User: The target is an HTH gntR-type domain-containing protein.

Target sequence: MVTINKNGNKAYYEQLVLSIKEDILQGILQPGDRIPSVREMAKQLLMNPNTVSKAYKVLEAEQVLVTVKGKGTFVRESGELPRNELRIQQLREQLNDLVVEARHLQVTSEELIGWVQAAEEKLGGHER

Starting minibinder: DEDEDEDGETRERRRRRQLRLLRYFHRYYREIKRAAGGGMSLAEQDEARERAFALAEAKLAAQ

Backbone model:
């Protein structure tokens, strides 16, 4: 199911979530790295602390970040987690819905594959 | 905090600026971290983030 955002963009906390995930995928943030506290990040970005807090809670719930009391918030060691097969299956079902819409709109398979490749290149183009 | 008392245009302009600041921050932080070879201590990471924010602010101010 595709949710249409009438404002044409993601909520700001979701954009912060995505930005941090992209940094991790690109190797800018590595497992074990500490990230700023909610307060410090909000100060540095001139962003509402509630927005930053929401983003951090999402990332912690997804096991991307972990907060260690008295030490701070860290990028979680990704190699210790098995693949989340339930979330992967959900993603596959969302992709199937997208493909149906794309074919209705006369987007070819070659175009879709090209879009995937372009998205991968923006993440730093890991060795292929 | 201030979002409830601002008109919609002012709020959206501020939010666009914040997103541009974030985008430049990530670019500069990535460059600093790559130059360091990835072995920064926690204190060095804090310093790199502060430097990256300063560079991002300067870049945004130049526009």
């Amino acid at each position: 199911m595709v949710t249409i955002n009438k404002n044409g963009n993601k909520a700001y906390y979701e954009q912060l979530v995505l930005s941090i995930k992209e940094d991790i995928l690109q190797g800018i943030l590595q497992p074990g790295d500490r990230i700023p506290s909610v307060r410090e990040m909000a100060k540095q970005l001139l962003m509402n602390p509630n927005t930053v807090s929401k983003a951090y809670k999402v990332l912690e719930a997804e096991q991307v970040l972990v907060t260690v009391k008295g030490k701070g918030t860290f990028v979680r060691e990704s190699g210790e987690l098995p693949r989340n097969e339930l979330r992967i299956q959900q993603l596959r079902e969302q992709l199937n819905d997208l493909v149906v819409e794309a074919r209705h709109l006369q987007v070819t398979s070659e175009e879709l594959i090209g879009w995937v490749q372009a998205a991968e290149e923006k993440l730093g183009g890991h060795e292929r | 905090d201030e979002d409830e008392d601002e008109d919609g245009e002012t709020r959206e302009r501020r939010r666009r600026r914040q997103l541009r600041l974030l985008r430049y921050f990530h670019r500069y932080y990535r460059e600093i971290k790559r130059a360091a070879g990835g072995g920064m201590s926690l204190a060095e990471q804090d310093e790199a983030r502060e430097r990256a924010f300063a560079l991002a602010e300067a870049k945004l101010a130049a526009q």

Model: All structures and outcomes here are computed predictions, with no binding measurements behind them.

User: In the first trial, do the binder substitutions Lys33Leu and Arg34Tyr improve binding, or are they a liability?

Model: They're a predicted liability, so the starting design stays. Leucine cannot keep the salt bridge from binder Lys33, in helix 2, to target Asp33, while binder Arg34 has no stable contact to lose. The missing charge may matter, but the variant cannot be placed reliably on the target.

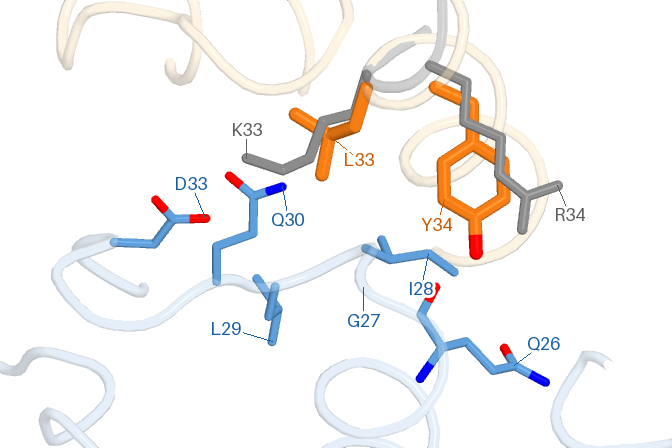
Lys33Leu and Arg34Tyr, with old side chains gray, new ones orange, and target residues including Gln30 and Asp33 blue. The close-ups each come from a single predicted structure, whose polar contacts are dashed; the text goes by what most predictions agree on, which may be fewer bonds.

User: What do His26Arg and Leu42Tyr do to affinity?

Model: They lower predicted affinity and are dropped. Binder His26 rests against target Asp23 and hydrogen-bonds to it; binder Leu42, in helix 3, has no consistent partner. The variant's placement is too uncertain to show why it suffers.

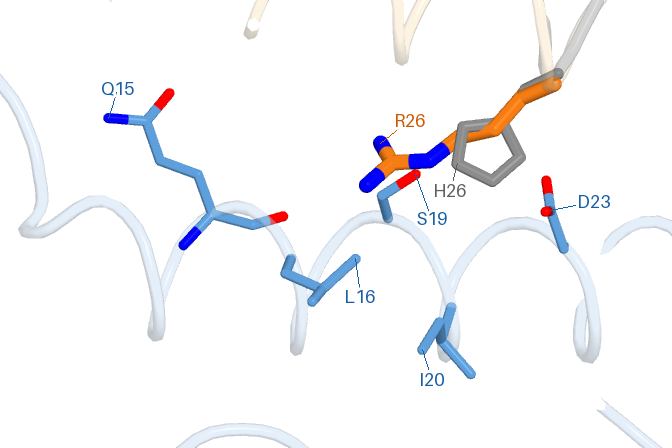
His26Arg near target Ser19, Ile20 and Asp23.

User: Do Glu12Leu and Asp46Tyr reduce affinity?

Model: Yes, they are expected to, so neither is kept. Both remove an acidic binder side chain that has no regular target contact, and no dependable complex emerges, leaving the loss unexplained.

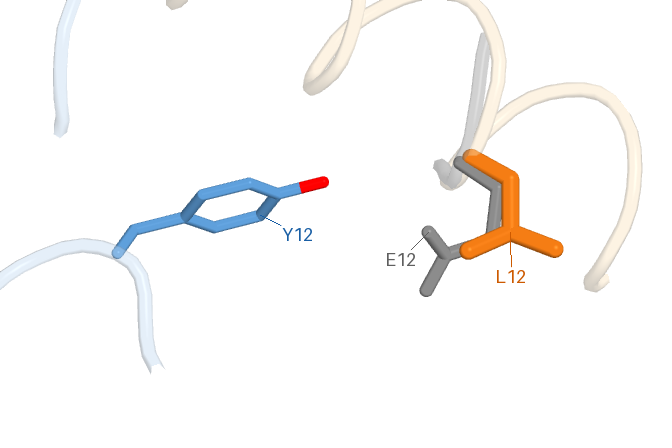
Glu12Leu with target Tyr12.

User: Is the variant with Arg15His and His26Phe a weaker or stronger partner?

Model: Stronger, by prediction, and it becomes the best design so far. Binder position 15 lies against target Tyr12 either way. Binder Phe26 trades histidine's hydrogen bond to target Asp23 for packing against target Leu29 and Ile35. A nonpolar ring plausibly suits that hydrophobic patch, though the two substitutions aren't tested separately.

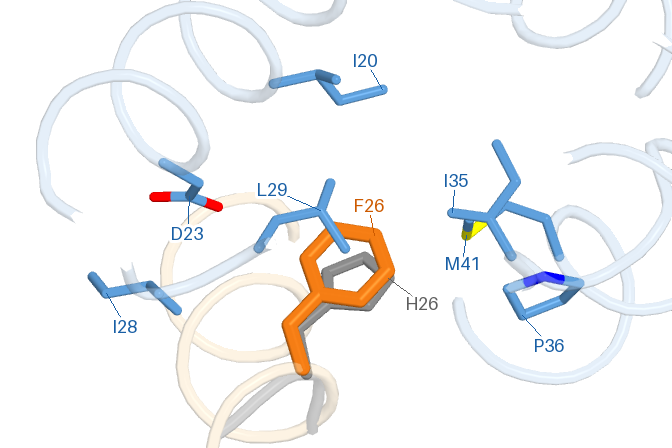
His26Phe among target Asp23, Leu29 and Ile35.

User: Do Asp1Asn and Phe53Trp push affinity up or down?

Model: Up, in the model, and both carry forward. In helix 3, binder Trp53 keeps phenylalanine's contacts with target Gln44 and Leu45 and adds a hydrogen bond to target Glu40, which its ring NH makes possible. Binder residue 1 sits in a loop and engages nothing consistently, so tryptophan is the likelier contributor, though unproven.

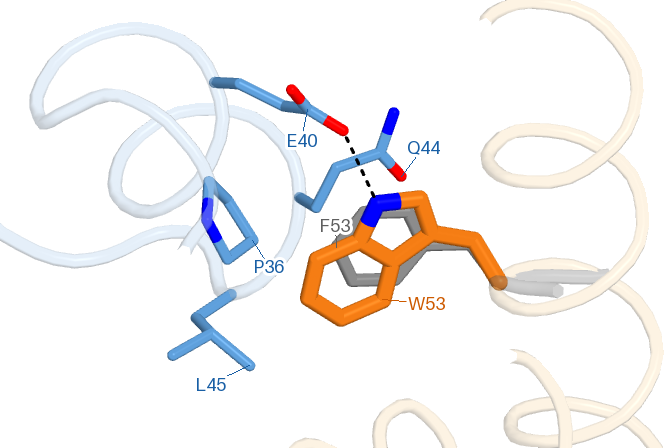
Phe53Trp beside target Glu40, Gln44 and Leu45.

User: Do His15Lys and Trp53Asn help binding or hinder it?

Model: They hinder predicted binding severely and are discarded. Binder His15 contacts target Tyr12, and binder Trp53 covers target Gln44 and Leu45, a surface asparagine is probably too small to span. The variant has no trustworthy placement, and either substitution could contribute.

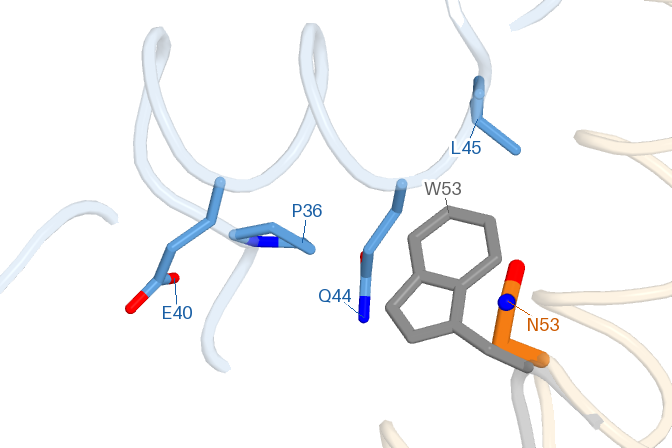
Trp53Asn with target Pro36, Glu40, Gln44 and Leu45.

User: What happens to affinity with Leu21Ala and Leu22Ile?

Model: Nothing meaningful is predicted, so the best design so far stands. In helix 2, binder Ile22 meets target Met41 and Leu45 just as leucine does, while binder Ala21 only grazes target Leu45. New packing elsewhere, including binder Trp53 against target Met41, may compensate.

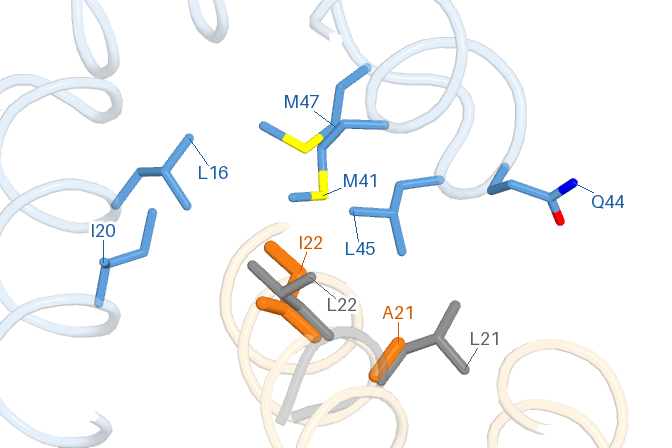
Leu21Ala and Leu22Ile near target Met41 and Leu45.

User: Does Arg30Val reduce affinity?

Model: Yes, computed affinity falls, and arginine stays. Binder Arg30, in helix 2, lies against target Gln30, whereas valine merely brushes target Ile28 and Asp33. The short, branched side chain seems to lack the reach for this target loop.

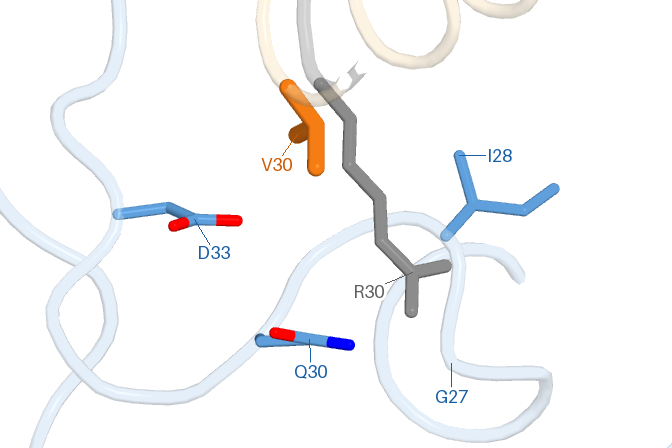
Arg30Val beside target Ile28, Gln30 and Asp33.

User: Do Phe25Val and Arg30Thr make a weaker or stronger partner?

Model: Weaker, the prediction suggests, so both are dropped. Binder Thr30 keeps the contact with target Gln30 and hydrogen-bonds to the backbone of target Ile28. However, binder Val25 loses the ring's contact with target Pro36, and binder Phe26 loses that partner too. The lost packing may outweigh the new bond.

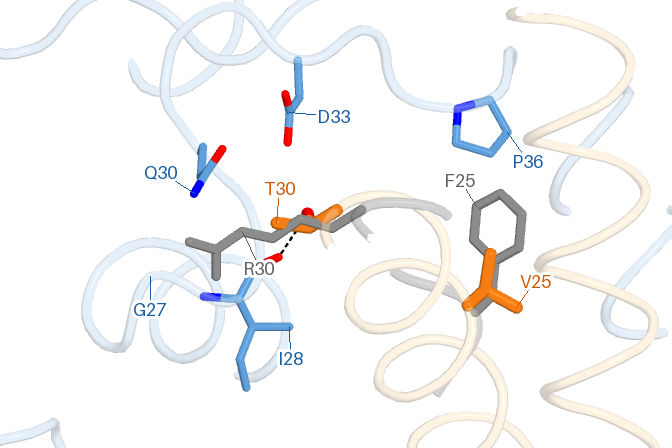
Phe25Val and Arg30Thr with target Ile28, Gln30 and Pro36.

User: Which way do Gln45Thr and Glu57Arg move affinity?

Model: Up, as modelled, giving a new best design so far. In helix 3, binder Glu57 hardly reaches target Gln44, but the longer arginine hydrogen-bonds to it. Binder position 45 has no stable contact before or after. Contacts around target Tyr12 also rearrange, so the new bond is only one possible cause.

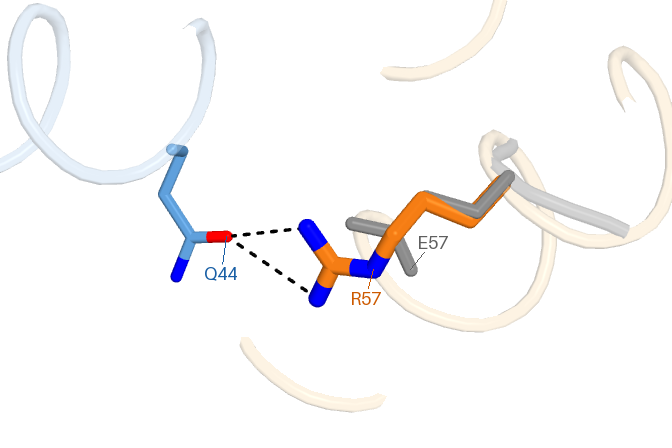
Glu57Arg with target Gln44.

User: Are Gln18Leu and Tyr29Asn an improvement or a liability?

Model: Neither; they are predicted to be neutral and aren't kept. Binder Gln18 hydrogen-bonds to the backbone of target Leu45 and Leu46, and leucine packs against those residues instead, perhaps an even trade. Binder Asn29 gives up only tyrosine's glancing contact with target Arg34.

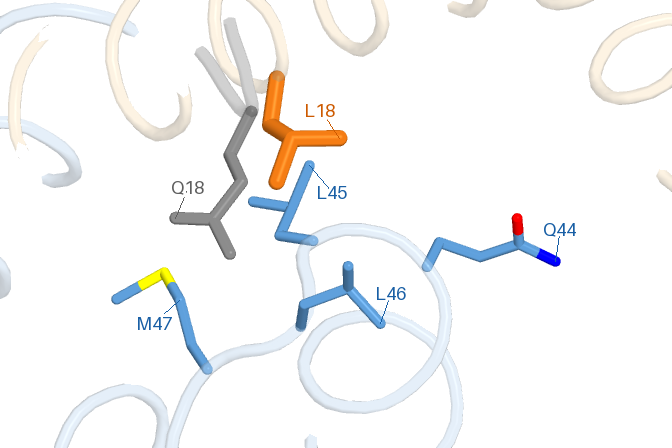
Gln18Leu near target Leu45, Leu46 and Met47.

User: What does Arg49Gln do to affinity?

Model: It raises predicted affinity and carries forward. Binder Arg49, in helix 3, forms a salt bridge with target Glu40 but sits close to the positive charge of target Arg34. Neutral glutamine hydrogen-bonds to that arginine's backbone and rests on target Pro36, while binder Tyr29 and Thr45 also settle against target Arg34. Relieving the repulsion and adding these contacts seems worth more than the salt bridge.

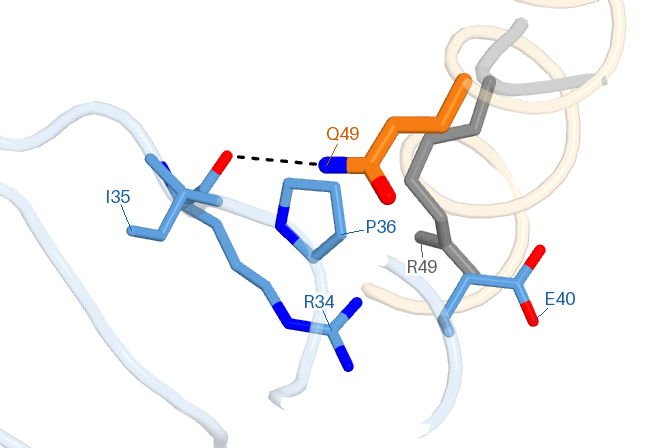
Arg49Gln among target Arg34, Pro36 and Glu40.

User: Does Lys33Phe reduce affinity?

Model: Yes, in the prediction, so lysine stays. Binder Lys33 pairs with target Asp33, whereas phenylalanine finds no lasting contact, and binder Tyr29 also lets go of target Arg34. As a lone substitution, this is more direct evidence that the charge pair matters.

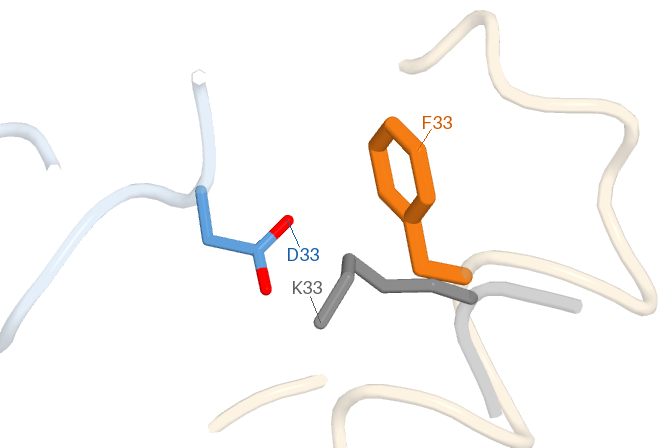
Lys33Phe with target Asp33.

User: Is the variant with Leu21Gly and Phe25Asp a weaker or stronger partner?

Model: Far weaker, as computed, and it is set aside. Binder Leu21 and Phe25 cover target Leu45 and Pro36, respectively. Glycine may destabilize helix 2, and aspartate would bring a charge to a nonpolar surface, but without a reliable structure of the complex both remain inferences.

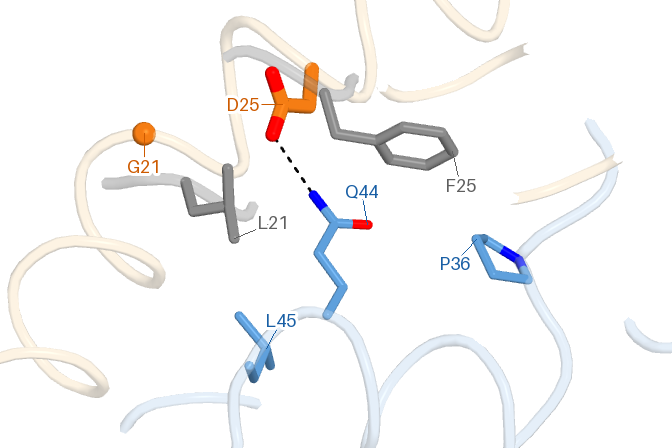
Leu21Gly and Phe25Asp near target Pro36 and Leu45.

User: Would you say His15Asn and Asp46Glu push affinity up or down?

Model: Neither direction, by prediction, so the best design so far is unchanged. Binder Asn15 loses histidine's contacts with target Gln15 but stays against target Tyr12, adding a backbone hydrogen bond there. Binder Glu46 loses aspartate's salt bridge to target Arg34. Fresh contacts from binder Gln18 and Leu19 to target Tyr12 may balance the losses.

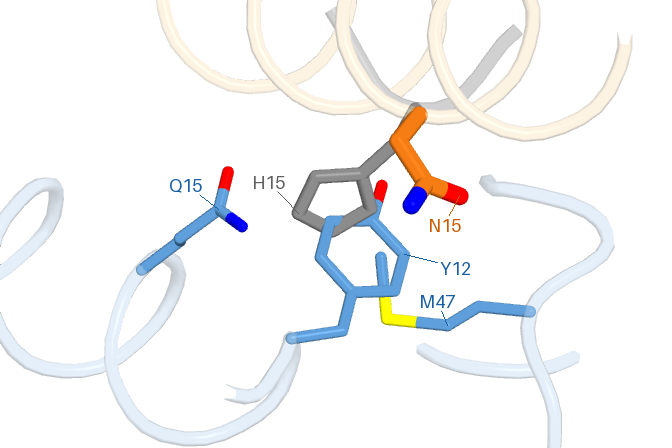
His15Asn beside target Tyr12 and Gln15.

User: Do His15Arg and Lys33Tyr improve binding, or are they a liability?

Model: They're a liability in the model and aren't adopted. Binder Arg15 holds on to target Tyr12 but not target Gln15, much as asparagine does. Binder Tyr33 loses the salt bridge to target Asp33 with no contact in its place. That fits the other replacements of this lysine, though this trial doesn't isolate it.

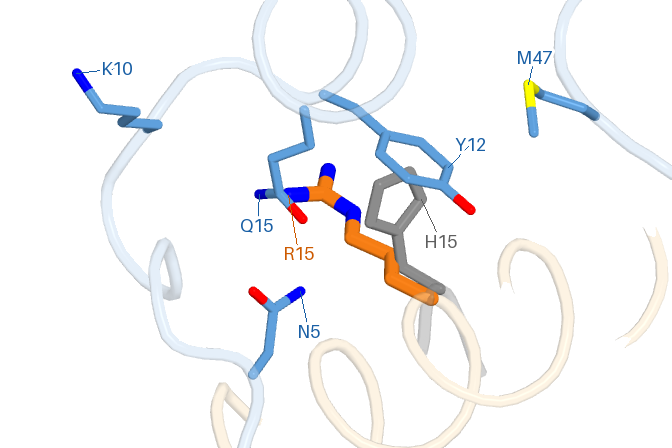
His15Arg with target Tyr12, Gln15 and Met47.

User: Which design is best overall, and what does this target want from a binder?

Model: The best carries Asp1Asn, Arg15His, His26Phe, Gln45Thr, Arg49Gln, Phe53Trp and Glu57Arg. It is predicted to be far better than the start, with a confidently modelled interface.

Its sequence: NEDEDEDGETRERRHRRQLRLLRYFFRYYREIKRAAGGGMSLAETDEAQERAWALARAKLAAQ

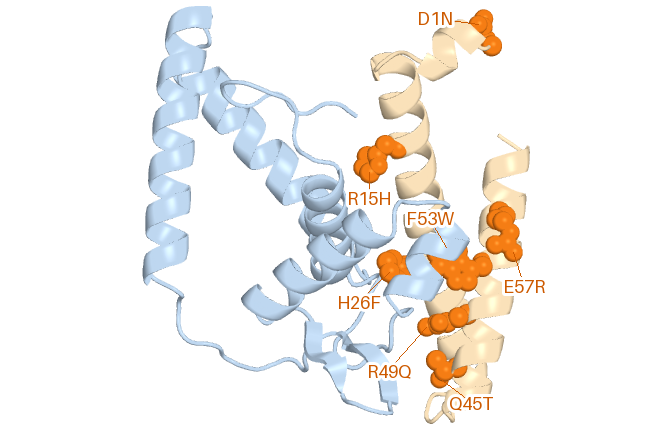
The final complex, with the target pale blue, the binder pale orange, and side chains that differ from the start as orange spheres.

The predictions favor a nonpolar core on binder helices 2 and 3. Binder Phe26 meets target Leu29 and Ile35, binder Phe25 and Trp53 share target Pro36, and binder Leu22 and Trp53 cover target Met41 and Leu45. Large rings appear to suit binder positions 25, 26 and 53, although that evidence comes from paired substitutions, while positions 21 and 22 tolerate alanine and isoleucine together.

Around that core, they favor well-matched polar side chains: a positive one at binder position 33 for target Asp33, a long one at 30 to reach the target loop around Ile28, and a neutral hydrogen-bonding one at 49 beside target Arg34. Binder His15 and Arg57 add hydrogen bonds to target Gln15 and Gln44, respectively. They argue against swapping the core rings for small or charged residues, shortening binder Arg30, removing the charge of binder Lys33, or placing a positive charge next to target Arg34.